Interviewer: What surface does the binder cover? The target is the outer membrane lipoprotein carrier protein LolA from a Bacteroidales bacterium, paired with a 76-residue minibinder.

Target: MMKRLFTLMLLLAAALPLAAQKDAASLKALVDSNRVSFKYTLSAKDMPQISTTGTVILDGPCYHLSTKGAEIWCDGTTKWTVDTEAKEVYIESSEGTREFMVDPTAHLDRVDGLKVSEKQVSGVYNEVTQGAAVAFKLTSIKSSPLTGGTREFFFDVSTLGDEWVITDLR

Starting binder: MTKLELYRKYFDRLEKRMIKLAEEFIPDKKNPAYSSYPLRSLKYFFYLGEKAENEESYKELFEFLFFFYLLFRDNR

Here is the predicted structure of the unmutated complex.
Amino acid sequence: MMKRLFTLMLLLAAALPLAAQKDAASLKALVDSNRVSFKYTLSAKDMPQISTTGTVILDGPCYHLSTKGAEIWCDGTTKWTVDTEAKEVYIESSEGTREFMVDPTAHLDRVDGLKVSEKQVSGVYNEVTQGAAVAFKLTSIKSSPLTGGTREFFFDVSTLGDEWVITDLR
Amino acid sequence: MTKLELYRKYFDRLEKRMIKLAEEFIPDKKNPAYSSYPLRSLKYFFYLGEKAENEESYKELFEFLFFFYLLFRDNR
Repeated sequence: MMKRLFTLMLLLAAALPLAAQKDAASLKALVDSNRVSFKYTLSAKDMPQISTTGTVILDGPCYHLSTKGAEIWCDGTTKWTVDTEAKEVYIESSEGTREFMVDPTAHLDRVDGLKVSEKQVSGVYNEVTQGAAVAFKLTSIKSSPLTGGTREFFFDVSTLGDEWVITDLR
Repeated sequence: MTKLELYRKYFDRLEKRMIKLAEEFIPDKKNPAYSSYPLRSLKYFFYLGEKAENEESYKELFEFLFFFYLLFRDNR
């Protein structure tokens, strides 16, 4: 943690242009105050010809990320990472800042080239520990009032067959 | 089994799976530099996992391991 926090503070010394600072603040306010859904496309910047896509719904502390063969569920208390191809589920307590892939607005201070419009967000996210650059594009961005409901974001491991491996990291 | 031991077990399974994906990853068969790219990206993460001494270090690693796992899997 201390290394990540220290490196993050060093990256914050690189000031964004004024327009990008206002856009970043607006995006974070949108996610903080609304139920937001979007599609993402991510690629390693140095290898743009391959990518991974998925969809996210954020609703306050709750979220659901869905992609081919994998999902992440969080009901604000518990996080389930579900790998349907490997038939594995990892259960964690919901703690700390959400990861970039789920909530890019929590990491905008590490984004270069942020471009924001009503319908689309793009940029390059600089991951600190590996020094990786991830190009991202968010589309189909929709917002609506917060629901306050957690049941939508719950994953019931009791419905899984015996072949599944469940690892409880709480 | 302790929580740290569970994190190590999960890391070991994920690492083995990712190595297999990386060895089969051929996004451009005419450019061998791309066939080796996933291993370069993963070296540092695997090194950090070998050095990890607490749950927090593993939590930080899994964010990007999961991204690379999905990236490789979607482009097999």

Designer: It covers a stretch of strands and adjoining loops, with hydrophobic side chains such as the target's I50 and L169 and acidic ones such as D83, E85 and E88. Every structure and binding effect here is computed rather than measured. Each variant is compared with the parent sequence, the best design so far.

Interviewer: Are the binder replacements Y10M, F68Y and L71M enhancing, neutral or detrimental?

Designer: Neutral, by prediction. In helix 1, M10 keeps target Y90 and adds L169. In helix 3, M71 extends to target L42, S43, A44 and V134, while position 68 still only grazes the surface. None is kept.

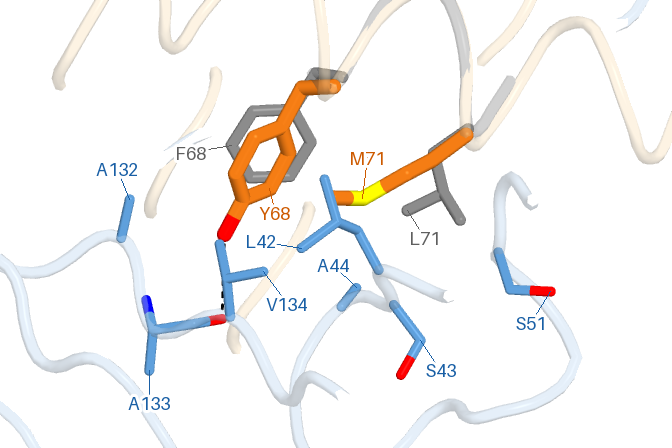
L71M and F68Y, old side chains gray and new ones orange, with target L42, A132 and V134 in blue. Each close-up shows one of several predicted models, with close polar atoms joined by dashes; the text follows the consensus of the predictions, so the two can differ.

Interviewer: What do Y10M, E56Q and L71M do to binding?

Designer: Predicted binding is about unchanged, so the parent stays. Both methionines spread as before, and position 56 in helix 3 makes no lasting contact either way. Losses elsewhere, including binder K59's salt bridge to target E95, may offset the broader packing.

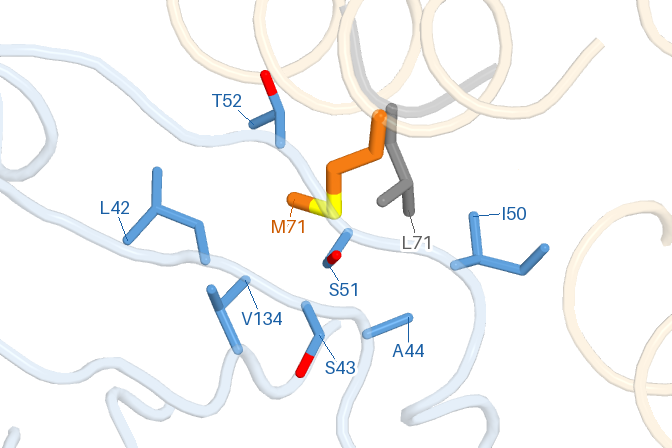
L71M beside target L42, I50, T52 and V134.

Interviewer: Good or bad for binding: Y10M, A22I and F67V?

Designer: Good, in the prediction, and all three enter the parent sequence. In helix 3, the smaller V67 gives up target L42, S43 and T52, keeps V134 and gains M101. M10 again adds target L169, and I22 in helix 1 stays off the interface. Binder Y37 also gains hydrogen bonds to the target backbone. Less bulk at 67 may let the binder settle better, but that replacement isn't isolated.

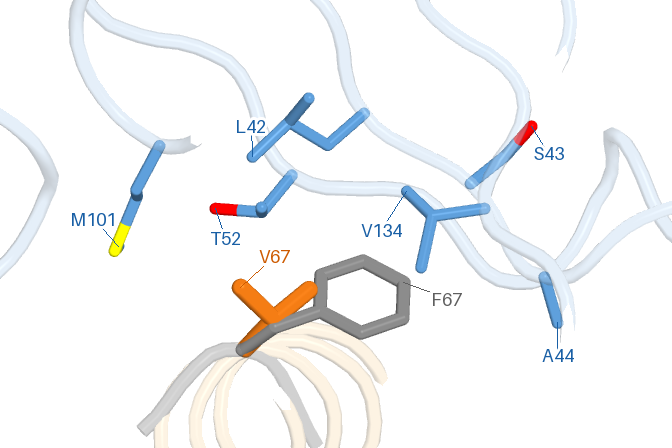
F67V with target L42, T52, M101 and V134.

Interviewer: Should K3W, L6K and E63K go into affinity maturation?

Designer: No, they are predicted to undermine binding. In helix 1, W3 loses target R170 and a hydrogen bond to L169, while K6 trades packing against T167 and L169 for a bond to D168's backbone. In helix 3, K63 moves from target F100 to T97 and E99. The lost packing may be the cost.

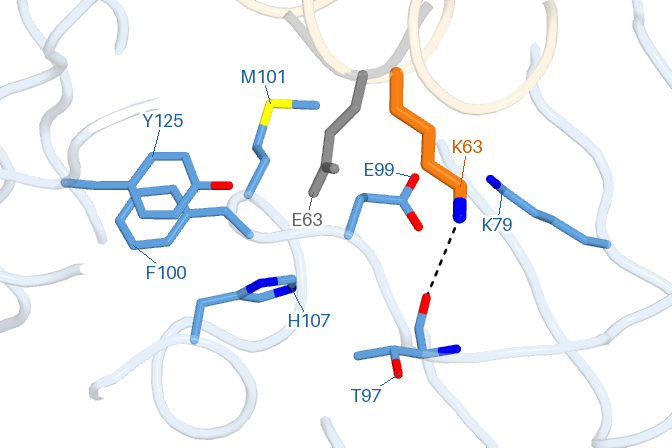
E63K near target T97, E99 and F100.

Interviewer: How would you classify L48A, S57D and L71Y?

Designer: Detrimental to predicted affinity. Y71 adds target L42 and hydrogen bonds to the backbone of S43 and A44. A48 in helix 2 loses a glancing contact with target Q130, and position 57 in helix 3 remains unengaged. The contacts don't readily explain the decline.

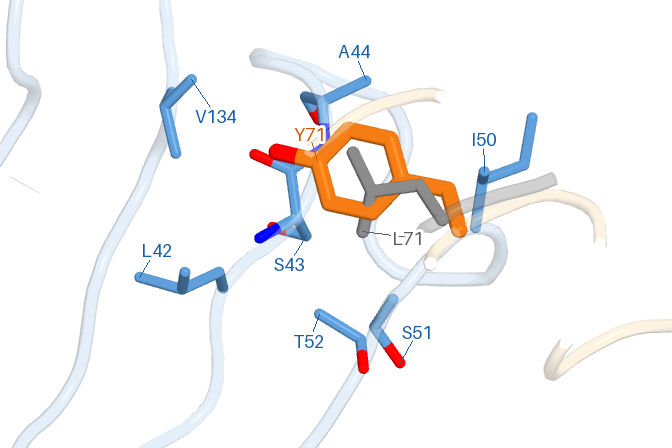
L71Y against target L42, S43, A44 and I50.

Interviewer: What follows from R13Y, F45T and F68V?

Designer: Modelled binding becomes weaker. Y13 in helix 1 still touches target E88 but loses arginine's salt bridge to it and the hydrogen bond to T167. T45 in helix 2 lets go of target E127, Q130 and A132, and V68 of target V134. The binder also shifts, so blame is hard to assign.

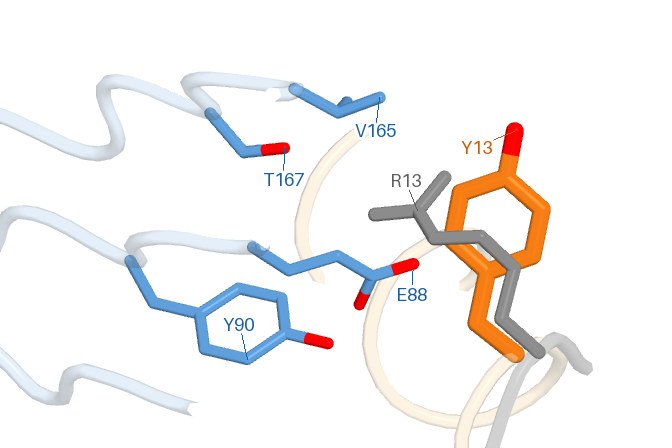
R13Y beside target E88, Y90 and T167.

Interviewer: Are E63D, D74S and N75F good or bad?

Designer: Neither, as computed, so the parent stands. All lie in helix 3. The shorter D63 loses target F100, while S74 preserves the hydrogen bond to target T52. F75 loses a bond to target S51 but lies against Q49 and I50. Position 74 seems not to need a charge.

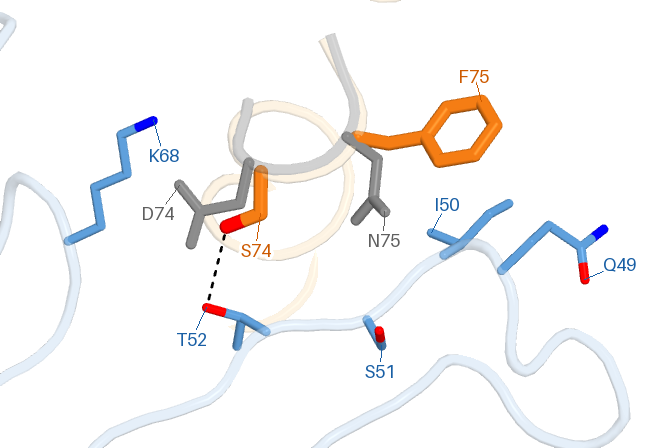
N75F and D74S with target Q49, I50, S51 and T52.

Interviewer: Are L6R, Y7P and R73F worth carrying forward?

Designer: No, predicted binding is far weaker. In helix 3, R73 forms salt bridges with target D83 and E85 and hydrogen bonds to the backbone of K68 and G69; phenylalanine retains only packing. R6 loses leucine's packing against target T167 and L169. P7 still touches target L169, though proline may distort helix 1.

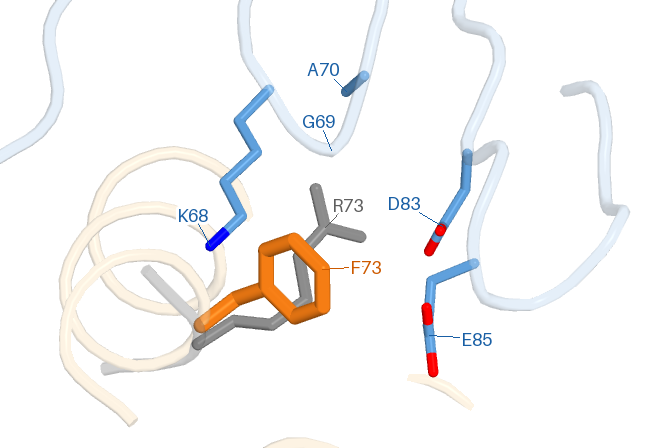
R73F among target K68, G69, D83 and E85.

Interviewer: Enhancing, neutral or detrimental: F45K, K59M and D74E?

Designer: Neutral in the model, and they aren't adopted. K45 loses the ring's packing, M59 in helix 3 loses the salt bridge to target E95, and E74 rests against target T52 and K68 without its former hydrogen bond. Those interactions may be dispensable, or offset by new packing elsewhere.

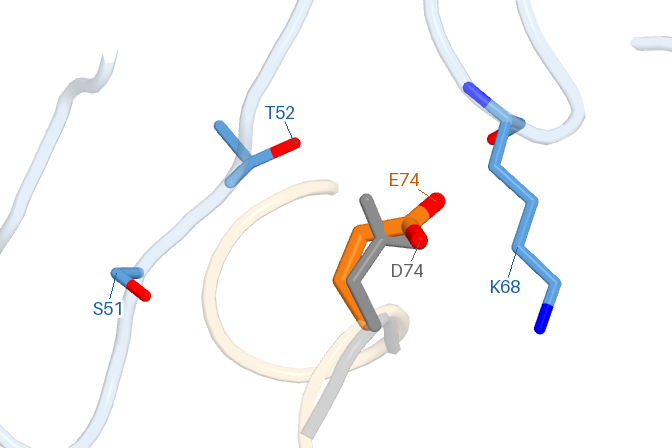
D74E near target S51, T52 and K68.

Interviewer: How does binding respond to Y7N, Y37W and Y69N?

Designer: It is predicted to become much weaker. N7 only brushes target L169, and N69 in helix 3 loses tyrosine's hydrogen bond and packing with target D83. W37 in helix 2 packs more widely, keeping the bond to target K45 but losing the one to A133. The asparagines may be too small to fill in for tyrosine.

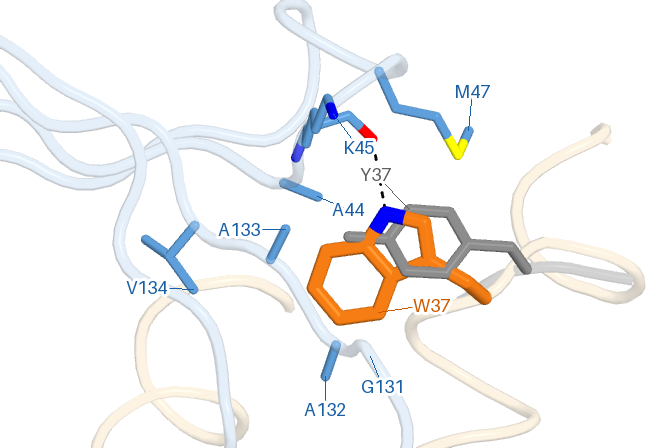
Y37W with target A44, K45, A132 and A133.

Interviewer: Would M10L, R17H and R73H be good or bad?

Designer: Very bad, by prediction. L10 loses target L169. H17 in helix 1 has a hydrogen bond to target E88 in place of a salt bridge, and H73 retains only target E85, also without a salt bridge. Histidine is shorter than arginine and mostly uncharged, which probably suits this acidic patch poorly.

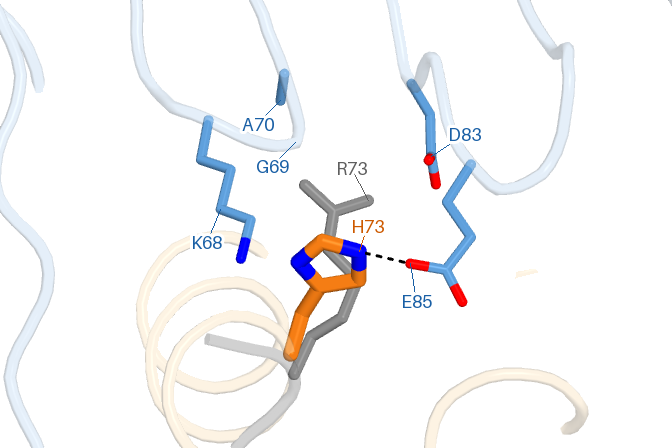
R73H beside target G69, D83 and E85.

Interviewer: Do Y44F, L71H and D74E belong in affinity maturation?

Designer: No, they are expected to undermine binding severely. F44 in helix 2 loses target Q130. H71 gains a hydrogen bond to target T52 but loses A44, and E74 bonds to the backbone of target T53. Since D74E appears in a neutral variant, suspicion falls on the others, perhaps on a polar ring sitting beside target L42 and I50.

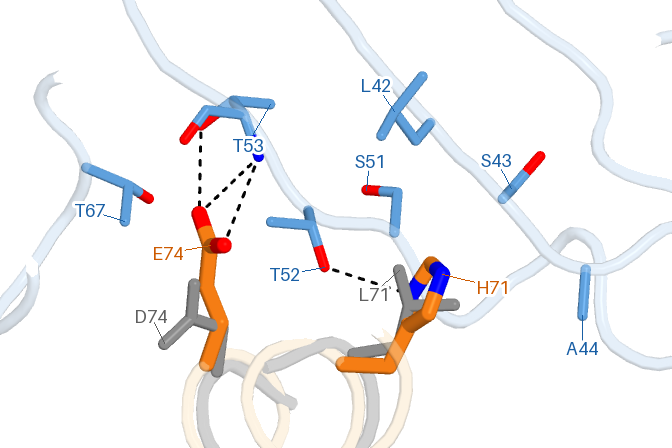
L71H and D74E with target L42, A44, T52 and T53.

Interviewer: How do you class R17I, Y37F and V67H?

Designer: Strongly detrimental to computed affinity. I17 loses target A86 and the E88 salt bridge. Lacking a hydroxyl, F37 loses its bonds to the backbone of target K45 and A133 and moves to D46 and M47. H67 bonds to target E99 but puts a polar group against M101. Any of these could contribute.

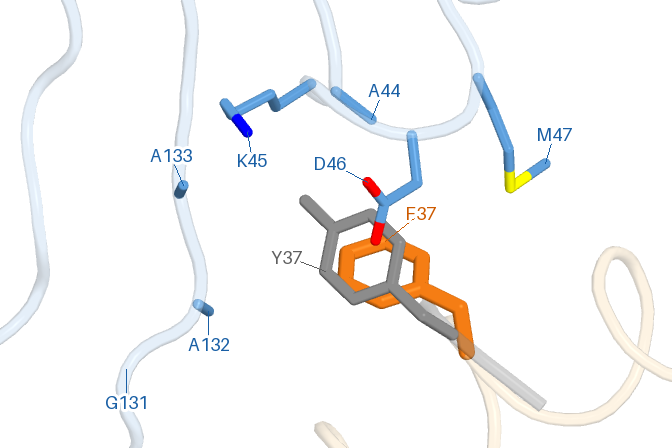
Y37F near target K45, D46, M47 and A133.

Interviewer: What consequence do Y7M, E63M and N75T have?

Designer: Essentially none for predicted binding, so the parent remains. M7 keeps target L169, and M63 exchanges target F100 for Y125. T75 keeps target I50 and S51 and adds a bond to Q49's backbone. Position 7 apparently manages without an aromatic ring.

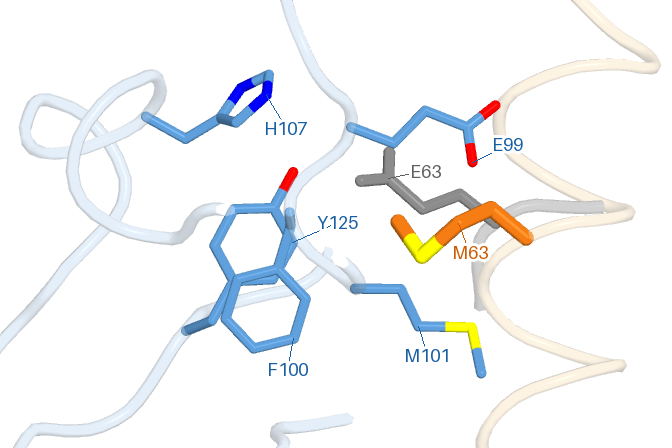
E63M beside target E99, F100 and Y125.

Interviewer: Good or bad: Y37P, P38T and L42I in the binder?

Designer: Good, according to the prediction, and these helix 2 replacements join the parent sequence. P37 gives up tyrosine's hydrogen bonds and rests against target D46 and G131. Where P38 touches target M47, T38 hydrogen-bonds to D46, plausibly because threonine offers a hydroxyl and a backbone NH that proline lacks. Binder position 42 has no lasting contact either way. The gain belongs to the set.

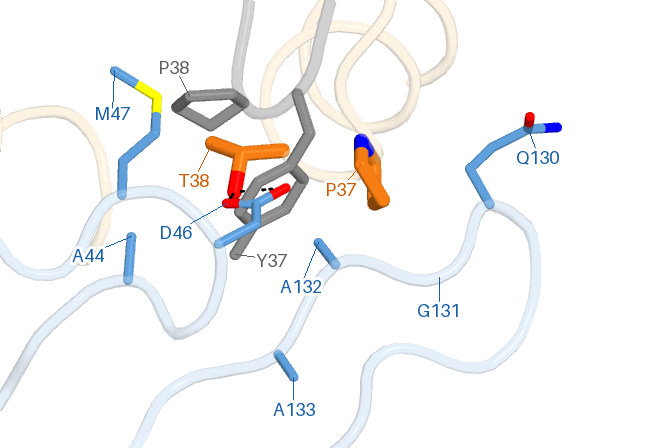
Y37P and P38T with target D46, M47 and G131.

Interviewer: Should K30S, R40K and L71M go forward?

Designer: They are optional, with predicted binding about the same, and the parent is retained. Loop position 30 stays clear of the target, and position 40 in helix 2 skims target Q130 either way. M71 adds target V134, again with no evident benefit.

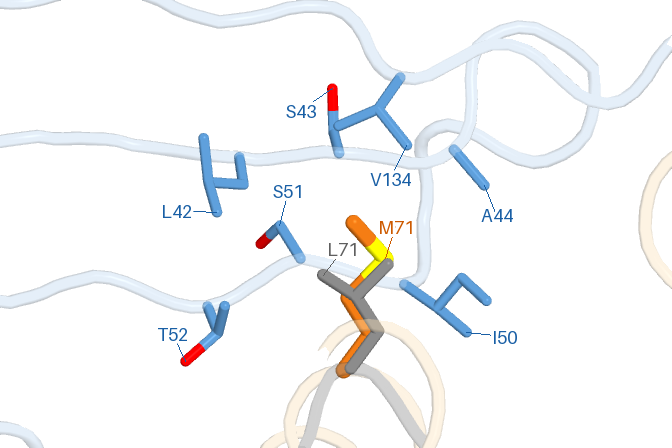
L71M among target L42, A44, I50 and V134.

Interviewer: Which design comes out best overall?

Designer: The one carrying Y10M, A22I, Y37P, P38T, L42I and F67V. It is predicted to bind far better than the start, with a confidently modelled interface.

Its sequence: MTKLELYRKMFDRLEKRMIKLIEEFIPDKKNPAYSSPTLRSIKYFFYLGEKAENEESYKELFEFLFVFYLLFRDNR

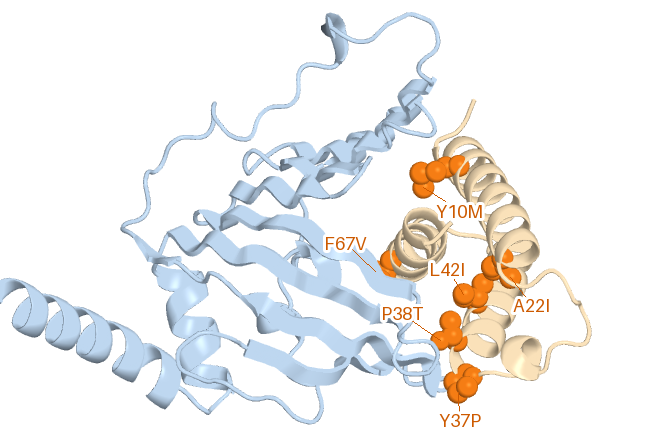
The whole final complex, target pale blue and binder pale orange, with side chains that differ from the start as orange spheres.

Interviewer: What does this target want from a binder?

Designer: The predictions favor arginines at binder positions 13, 17 and 73, facing target E88, D83 and E85, with binder Y69 also bonding to D83. They favor hydrophobic side chains at binder 6, 7 and 10 against target L169, compact valine at 67 against target M101, and leucine or methionine at 71 beside target L42 and I50. At target D46, they prefer binder P37 and T38 together.

Binder positions 59, 74 and 75 look tolerant. The predictions argue against removing those arginines, putting positive charge at 6 or proline or asparagine at 7, shrinking Y69, and placing histidine at 67 or 71. Because the replacements come in groups, each of these preferences remains an inference.